Changes to a minibinder against a putative Galdieria N-acetyltransferase

A tryptophan on one strand of the target offered a broad aromatic face to the binder, with an acidic side chain next to it and lysines nearby. The target was a putative N-acetyltransferase from Galdieria, possibly one domain of it, and the binder was a 69-residue miniprotein. All structures and effects on binding described here were calculated, and none was measured.

Target sequence: MLDDTTLIIKSIPFSNKEIKVFFKRNTILDIKDLILLYKSVGWQKNSVNKLQKLTKNNLLISCFLELSTVKLNLIGFVLASSDCEYYSIIWDLMINPKFQNLGLGTELISLIINEIKKMEINNIILFADDEVINFYKKLGFVIEPNKTKVLFLSN

Starting binder: SARLFDLGPPPEDSESSGPPTPERLEPWAAILERMDDEIESPNRSPSIKEAIAAARAQFIAYIEAAKRR

Modelled complex:
Amino acid sequence: MLDDTTLIIKSIPFSNKEIKVFFKRNTILDIKDLILLYKSVGWQKNSVNKLQKLTKNNLLISCFLELSTVKLNLIGFVLASSDCEYYSIIWDLMINPKFQNLGLGTELISLIINEIKKMEINNIILFADDEVINFYKKLGFVIEPNKTKVLFLSN
Amino acid sequence: SARLFDLGPPPEDSESSGPPTPERLEPWAAILERMDDEIESPNRSPSIKEAIAAARAQFIAYIEAAKRR
């Protein structure tokens, strides 16, 4: 059962009914469910060992569909790496295609940004292909066309 | 093609007058390893791999400057 890791619960319209969705921070994931989620968005990520390291060493926000009062299904995921002082990198935002365009991706990003800011980390970075850049721009991210470079501390 | 976002100047830390401690460098080893995995990943476009490689080089330069090499 997942309760003390729960950040928020939302009821959202889906087809002719409402579905209940749980957003959780750093909850323990079944790695087979994570493999299936990556596969659902067309990504090859099926190494159990690498996925275990990825989920242990990073900040995670997970999105679960409530199937029953005791059963949750993983439908979304995002993670962040960090130096724990100055920089965080957001990786692997994904939503199962059956549940896309319901605001879940926006919620995942908003939640992970909020958690990063609670850690007092103010520099948030991600890498995005052209077709999703507008999604992130609407969330306040900017492209720096001539400044992909980190500034040196030469002292 | 995607680029780094929101990358400001490296912050000053008045408590870091000496070389960085292992604790301050440990998270960077994991970040650099993840970047290496992404550069070799079949899931990333060539433009994303190029952006990740450029960011990786910038972070290595940042780390080396902090170590006073």

That tryptophan was Trp91. At the start, the binder's second helix laid Arg34, Met35 and Glu38 against it, while Arg34, Asp37 and Glu38 formed salt bridges with the target's Asp92, Lys50 and Lys45, respectively. The following loop met the target's Trp43 and Gln44, and the third helix covered its Tyr87, Ile125 and Phe127. Every change was made in the binder, and each mutant was built from and compared with the template, the best design up to then.

Mutant 1. F5Y, N43D and I48V together were predicted to strengthen binding. In the binder's N-terminal loop, Phe5 had only grazed the target's Ile125, whereas Tyr5 lay against Ile125 and Val150. In the loop between the helices, Asp43 kept the asparagine's packing on the target's Trp43 and Gln44 and its hydrogen bond to the Gln44 backbone, and added a salt bridge with Lys45. Val48, in the third helix, retained the target's Asp129 but no longer reached Phe127 or Ala128. Gaining a charge pair without altering the side chain's shape was a plausible benefit, though no change was tested alone. All three entered the template.

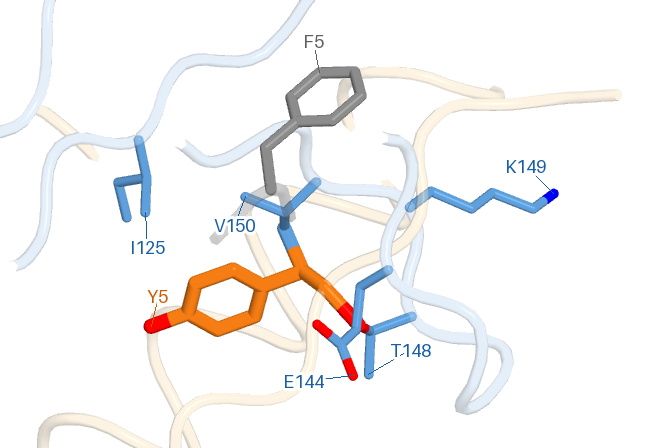
F5Y near the target's Ile125 and Val150, with the old side chain in gray, the new one in orange and target residues in blue. Only one of the repeated predictions is pictured each time, with dashes for its possible hydrogen bonds; the text follows the consensus of the predictions, so the two can differ.

Mutant 2. With S1D, R24A and E38P, computed binding went down sharply. No reliable pose emerged, leaving only the old contacts to reason from. The binder's Ser1 had hardly met the target, but in the second helix Arg24 had paired with the target's Glu85, and Glu38 with Lys45. Neither replacement could form a salt bridge, and proline may also have distorted the helix beside the target's Trp91. The template stayed.

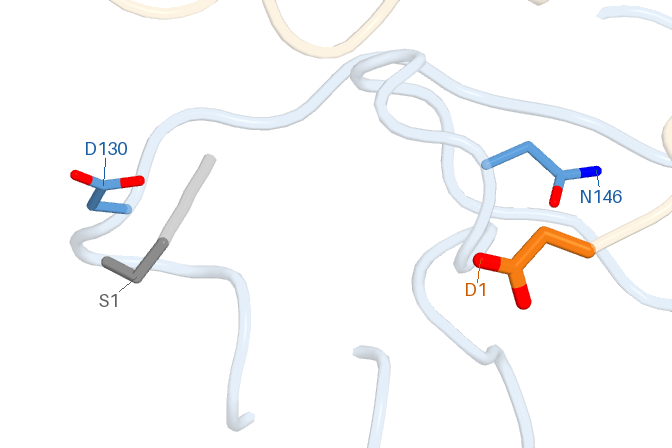
S1D, laid onto the template's pose, near the target's Asp130 and Asn146.

Mutant 3. The combination of E38M, A51S and A55I was a far poorer predicted binder. Its position on the target was uncertain. Methionine could in principle lie on the target's Trp91 as Glu38 had, but had no charge to offer Lys45. In the third helix, both alanines had touched the target's Phe127, and a polar serine or a branched isoleucine may have fitted there less well. None was kept.

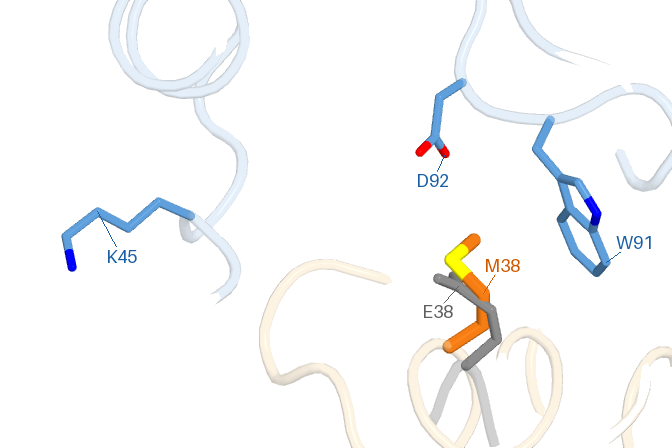
E38M among the target's Lys45, Trp91 and Asp92.

Mutant 4. D43H and E50Y were predicted to weaken binding. His43 still rested on the target's Trp43 but lost Gln44 and the salt bridge with Lys45. Tyr50, at a third-helix position that had had no stable partner, just brushed the target's Thr148. The binder shifted, its Arg44 parted from the target's Asp92, and its Tyr5 left Ile125 and Val150. The loss of the loop's polar anchors seemed the likeliest cause, and the mutant was dropped.

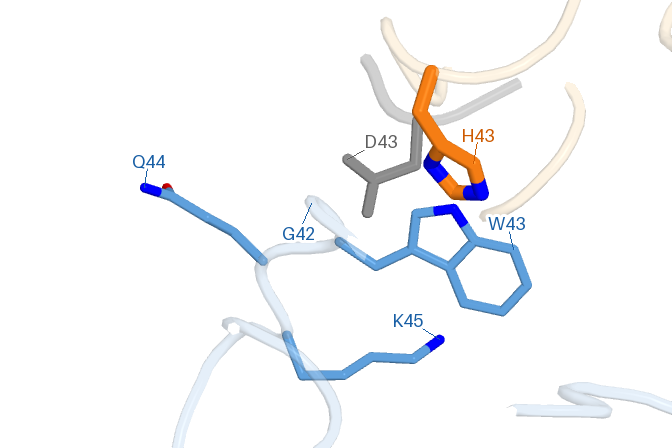
D43H beside the target's Gly42, Trp43, Gln44 and Lys45.

Mutant 5. A2L, D37E and E38D left computed binding about level. Leu2 found no lasting partner where alanine had grazed the target's Lys149. The longer Glu37 lost the salt bridge with the target's Lys50, while the shorter Asp38 gave up Trp91 but held on to Lys45. In the shifted pose, the binder's Asp43 also lost its pairing with Lys45. The contacts did not explain why these losses cost so little, though the result suggested that either acid could serve at position 38. The template was unchanged.

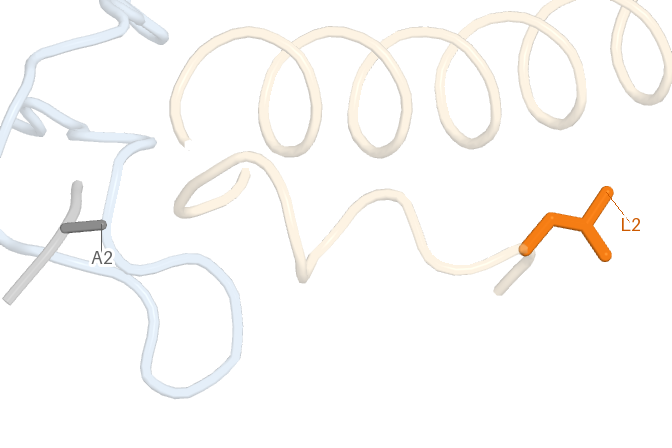
A2L, with no target residue near enough to be drawn.

Mutant 6. Computed binding fell steeply with L4Y, Y5F and I52A. The complex could not be modelled with confidence. The binder's Leu4 had packed on the target's Thr148 and made a backbone hydrogen bond with Val150, and Tyr5 had covered Ile125 and Val150. In the third helix, alanine removed most of the side chain that Ile52 had placed on the target's Phe127. Either a thinner hydrophobic contact or a disturbed N-terminal loop could have been responsible. The changes were discarded.

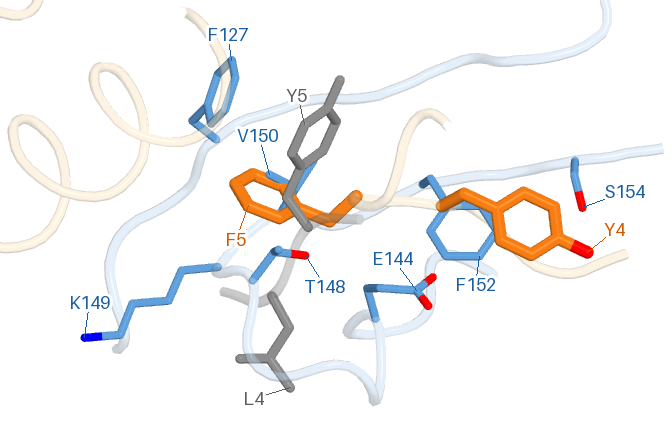
L4Y and Y5F, laid onto the template's pose, near the target's Thr148, Lys149, Val150 and Phe152.

Mutant 7. A2K, R3W and Y62P were predicted to weaken binding greatly. None of the new residues held a consistent contact. Arg3 had tied the N-terminal loop to the target's Lys149 and Val150 through packing and backbone hydrogen bonds, and the binder's Tyr5 lost its partners too as the pose moved. Tyr62 had lain against the target's Tyr87, so proline removed an aromatic contact and probably strained the third helix. The template stood.

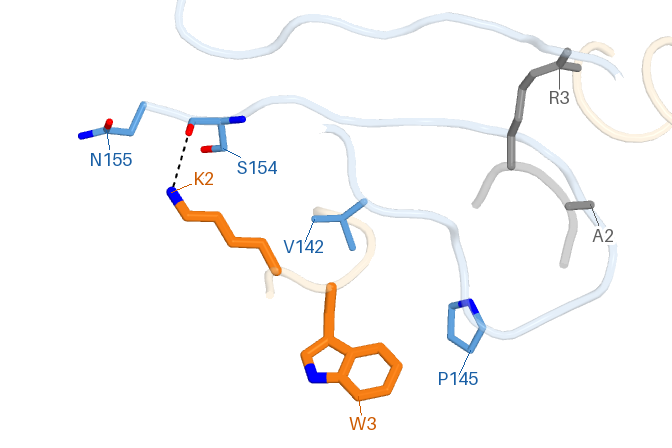
R3W and A2K near the target's Val142, Pro145, Ser154 and Asn155.

Mutant 8. L7W with A55F gave a better predicted binder. Leu7 had touched the target's Tyr87, but in a shifted pose Trp7 settled into a different, largely hydrophobic patch that included Leu59, Ala80, Cys84, Ile116, Met119 and Ile121. Phe55 extended the alanine's contact with the target's Phe127 to Tyr87 and Ile125, a surface well suited to a flat, nonpolar ring. The binder's Trp28 gained a hydrogen bond to the target's Asp83 while leaving Tyr87, and its Tyr5 left Ile125 and Val150. Either large side chain could have helped by burying more surface, and both were carried forward.

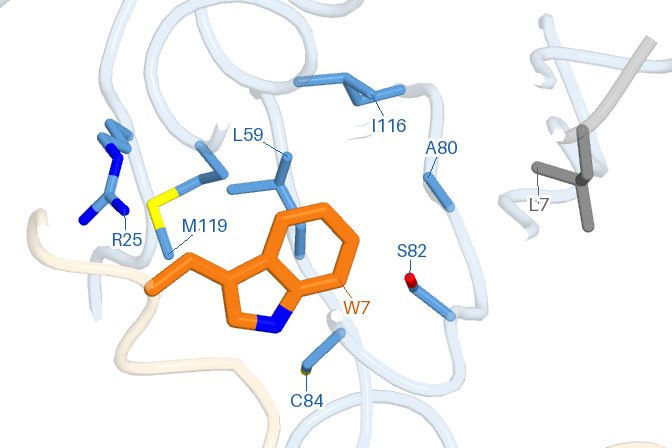
L7W near the target's Leu59, Ala80, Cys84, Ile116 and Met119.

Mutant 9. D37Y and I52Y made a much poorer predicted binder. No dependable pose was found. Tyrosine could not reproduce the salt bridge between Asp37 and the target's Lys50, and at position 52 it may have been too bulky for the space isoleucine had filled against the target's Phe127. Neither was retained.

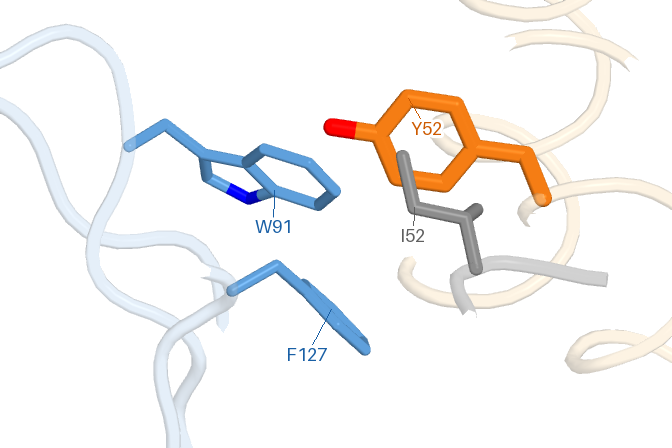
I52Y beside the target's Trp91 and Phe127.

Mutant 10. For R34Y, D37E and F59W, computed binding went down by a wide margin. Tyr34 kept the arginine's packing on the target's Leu54 and Trp91 and escaped its like-charge approach to Lys45, but had only hydrogen bonds to Lys45 and Asp92 in place of the Asp92 salt bridge. Glu37 touched the target's Lys50 without pairing with it, and Trp59 lay on Tyr87 as phenylalanine had. The pose moved, and the binder's Trp7 slipped partly off its patch. Since D37E had been tolerated in mutant 5, suspicion fell more on the other changes, particularly the loss of the arginine's charge. The template was kept.

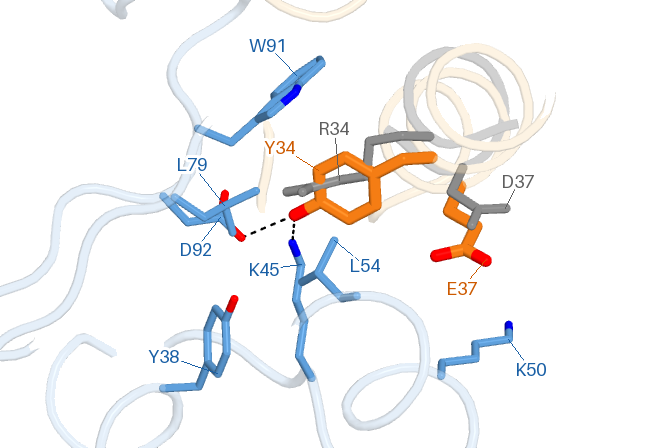
R34Y and D37E among the target's Lys45, Lys50, Leu54, Trp91 and Asp92.

Mutant 11. E38I, R44K and Y62F were predicted to weaken binding severely. The binder had no well-defined placement. Isoleucine removed the charge that Glu38 had offered the target's Lys45. Lysine kept the positive charge of Arg44 but not the broad guanidinium group that had paired with the target's Asp92, and phenylalanine lacked the hydroxyl with which Tyr62 could hydrogen-bond to Asp83. Even these conservative swaps thus altered polar groups in use, although their share of the loss was unknown. All were set aside.

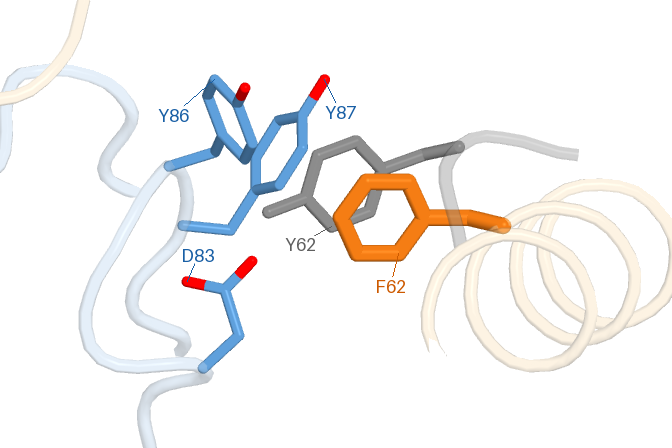
Y62F beside the target's Asp83, Tyr86 and Tyr87.

Mutant 12. The pair D43E and A51V was a far poorer predicted binder. Glu43 preserved the contacts with the target's Trp43 and Gln44 but missed the salt bridge with Lys45, suggesting that side-chain length mattered as well as charge. Val51 exchanged the alanine's contact with the target's Lys149 for Phe127, Thr148 and Val150, and its bulk may have caused the accompanying shift in pose. The contacts did not fully account for so large a drop. The template remained.

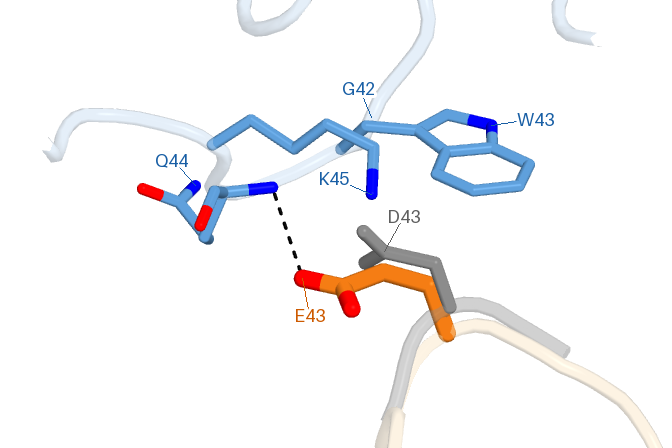
D43E beside the target's Gly42, Trp43, Gln44 and Lys45.

Mutant 13. L4I, I52L and F55Y lowered computed binding greatly. Position 4 made little contact before or after. Leu52 kept the target's Phe127 and also reached Trp91, while Tyr55 held Ile125 and Phe127 but lost Tyr87. The binder shifted, and its Trp28 lost the hydrogen bond to the target's Asp83. An added hydroxyl or a different branch point may have been enough to unseat the third helix from this nonpolar surface. The mutant was not kept.

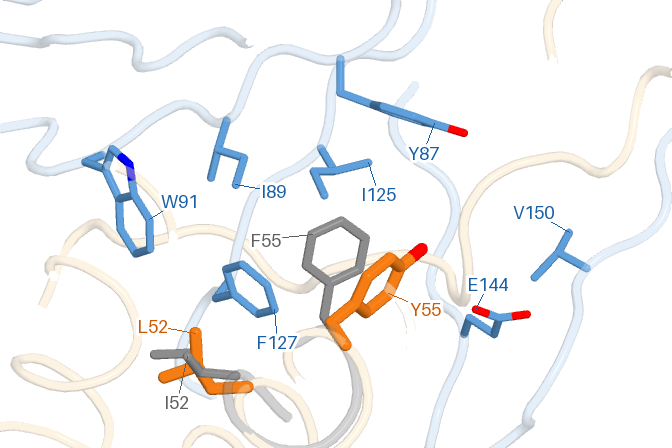
F55Y and I52L against the target's Tyr87, Ile89, Trp91, Ile125 and Phe127.

Mutant 14. W7L, P27L and S47E were predicted to strengthen binding. Restoring Leu7 gave up the tryptophan's whole patch, leaving only a light touch on the target's Tyr86 and Tyr87. In the second helix, Leu27 packed on the target's Asp83 and Cys84, where proline had only skimmed Ser82 and Asp83. Glu47, in the third helix, had no regular partner, and serine had had little. As the pose adjusted, the binder's Pro11 came to rest on the target's Tyr86. Leu27 may have helped through both packing and a more regular helix, and Trp7 was evidently dispensable in this setting. This mutant became the template.

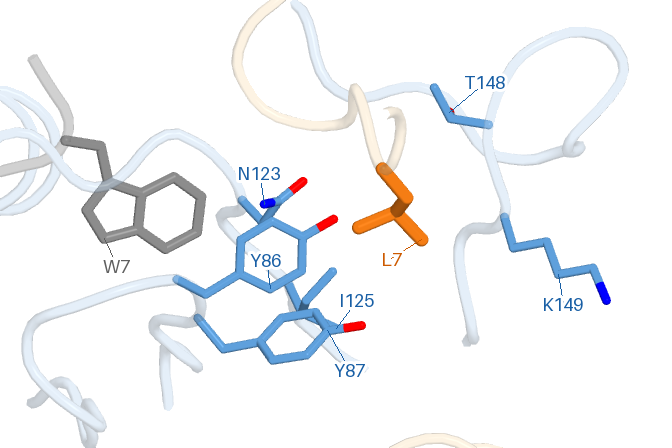
W7L near the target's Tyr86, Tyr87, Asn123 and Ile125.

Mutant 15. Computed binding went down with L4M and F55L. Met4 reached the target's Val142 and Phe152, where leucine had made only glancing contacts elsewhere. Leu55 kept the target's Ile125 and Phe127 but lost Tyr87 and Ile89, and in the altered pose the binder's Tyr62 lost its hydrogen bond to Asp83. Leucine appeared unable to span the surface the ring had covered, and the new N-terminal contacts did not compensate. Neither change was adopted.

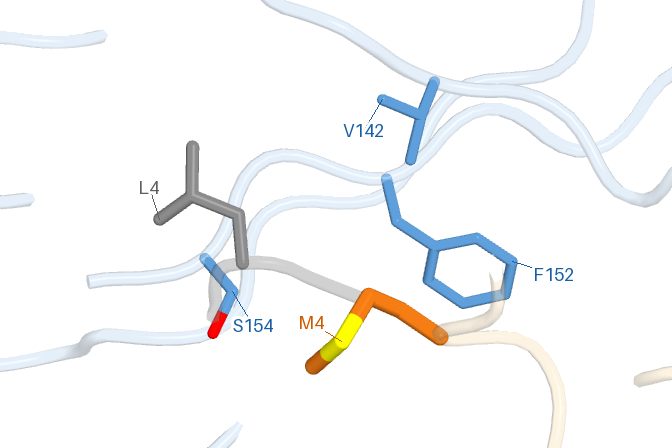
L4M near the target's Val142, Phe152 and Ser154.

Mutant 16. P9L and R69H made a predicted binder about equal to the template. Leu9 lost the proline's faint contact with the target's Tyr86, and at the C-terminus His69 lost the arginine's salt bridge with Glu85. The pose shifted, and the binder's Arg24 gained a salt bridge with the target's Asp83, which may have offset the loss. The template did not change.

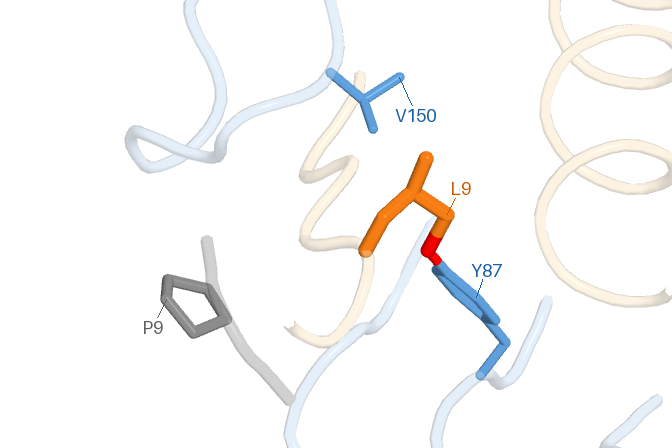
P9L near the target's Tyr87 and Val150.

Mutant 17. S17D and Q58M had no clear effect on computed binding. Neither position, one in the long N-terminal loop and one in the third helix, touched the target consistently before or after. That fitted the neutral result, although the pose did move. The changes were not carried forward.

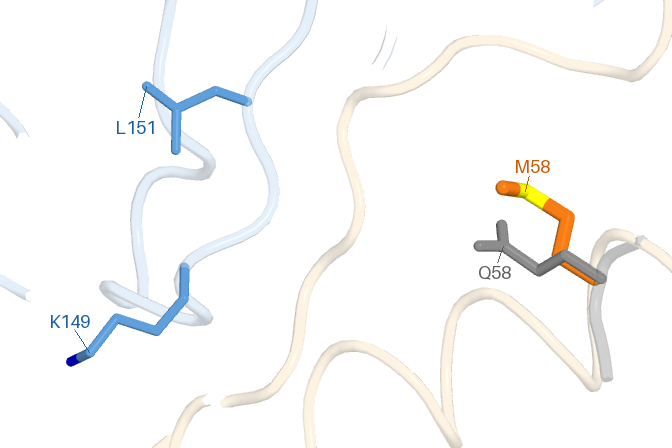
Q58M near the target's Lys149 and Leu151.

The best design overall was mutant 14, a far better predicted binder than the start, with a confidently modelled interface. It carried F5Y, P27L, N43D, S47E, I48V and A55F, with position 7 back to leucine.

Final binder: SARLYDLGPPPEDSESSGPPTPERLELWAAILERMDDEIESPDRSPEVKEAIAAFRAQFIAYIEAAKRR

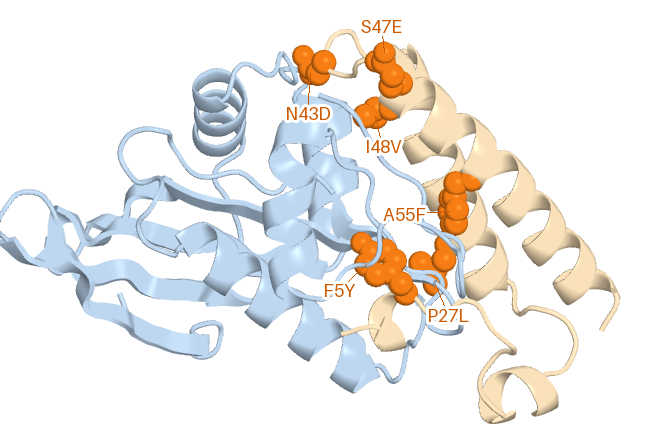
The whole final complex, with the target in pale blue, the binder in pale orange and side chains that differ from the start as orange spheres.

Because changes always came in groups, the preferences at single positions remained inferences. Around the target's Trp91, the predictions favored packing from the binder's Arg34, Met35 and Glu38, framed by matched charges: acids at binder positions 38 and 43 for the target's Lys45, with the short aspartate at 43, and arginines at 34 and 44 for its Asp92. On the target's Tyr87, Ile89, Ile125 and Phe127, they favored a fitted nonpolar face from the third helix, made of Ile52, Phe55 and Phe59. At the target's Asp83 to Tyr87 loop, they favored packing from the binder's Leu27 and hydrogen bonds from its Trp28 and Tyr62. The binder's N-terminal contacts varied from pose to pose, and positions 9, 17, 58 and 69 tolerated the changes tried. The predictions argued against removing the charge at 34 or 38, replacing Asp43, Ile52 or Tyr62, exchanging Phe55 even for tyrosine or leucine, and introducing proline into the contacting stretches of the helices.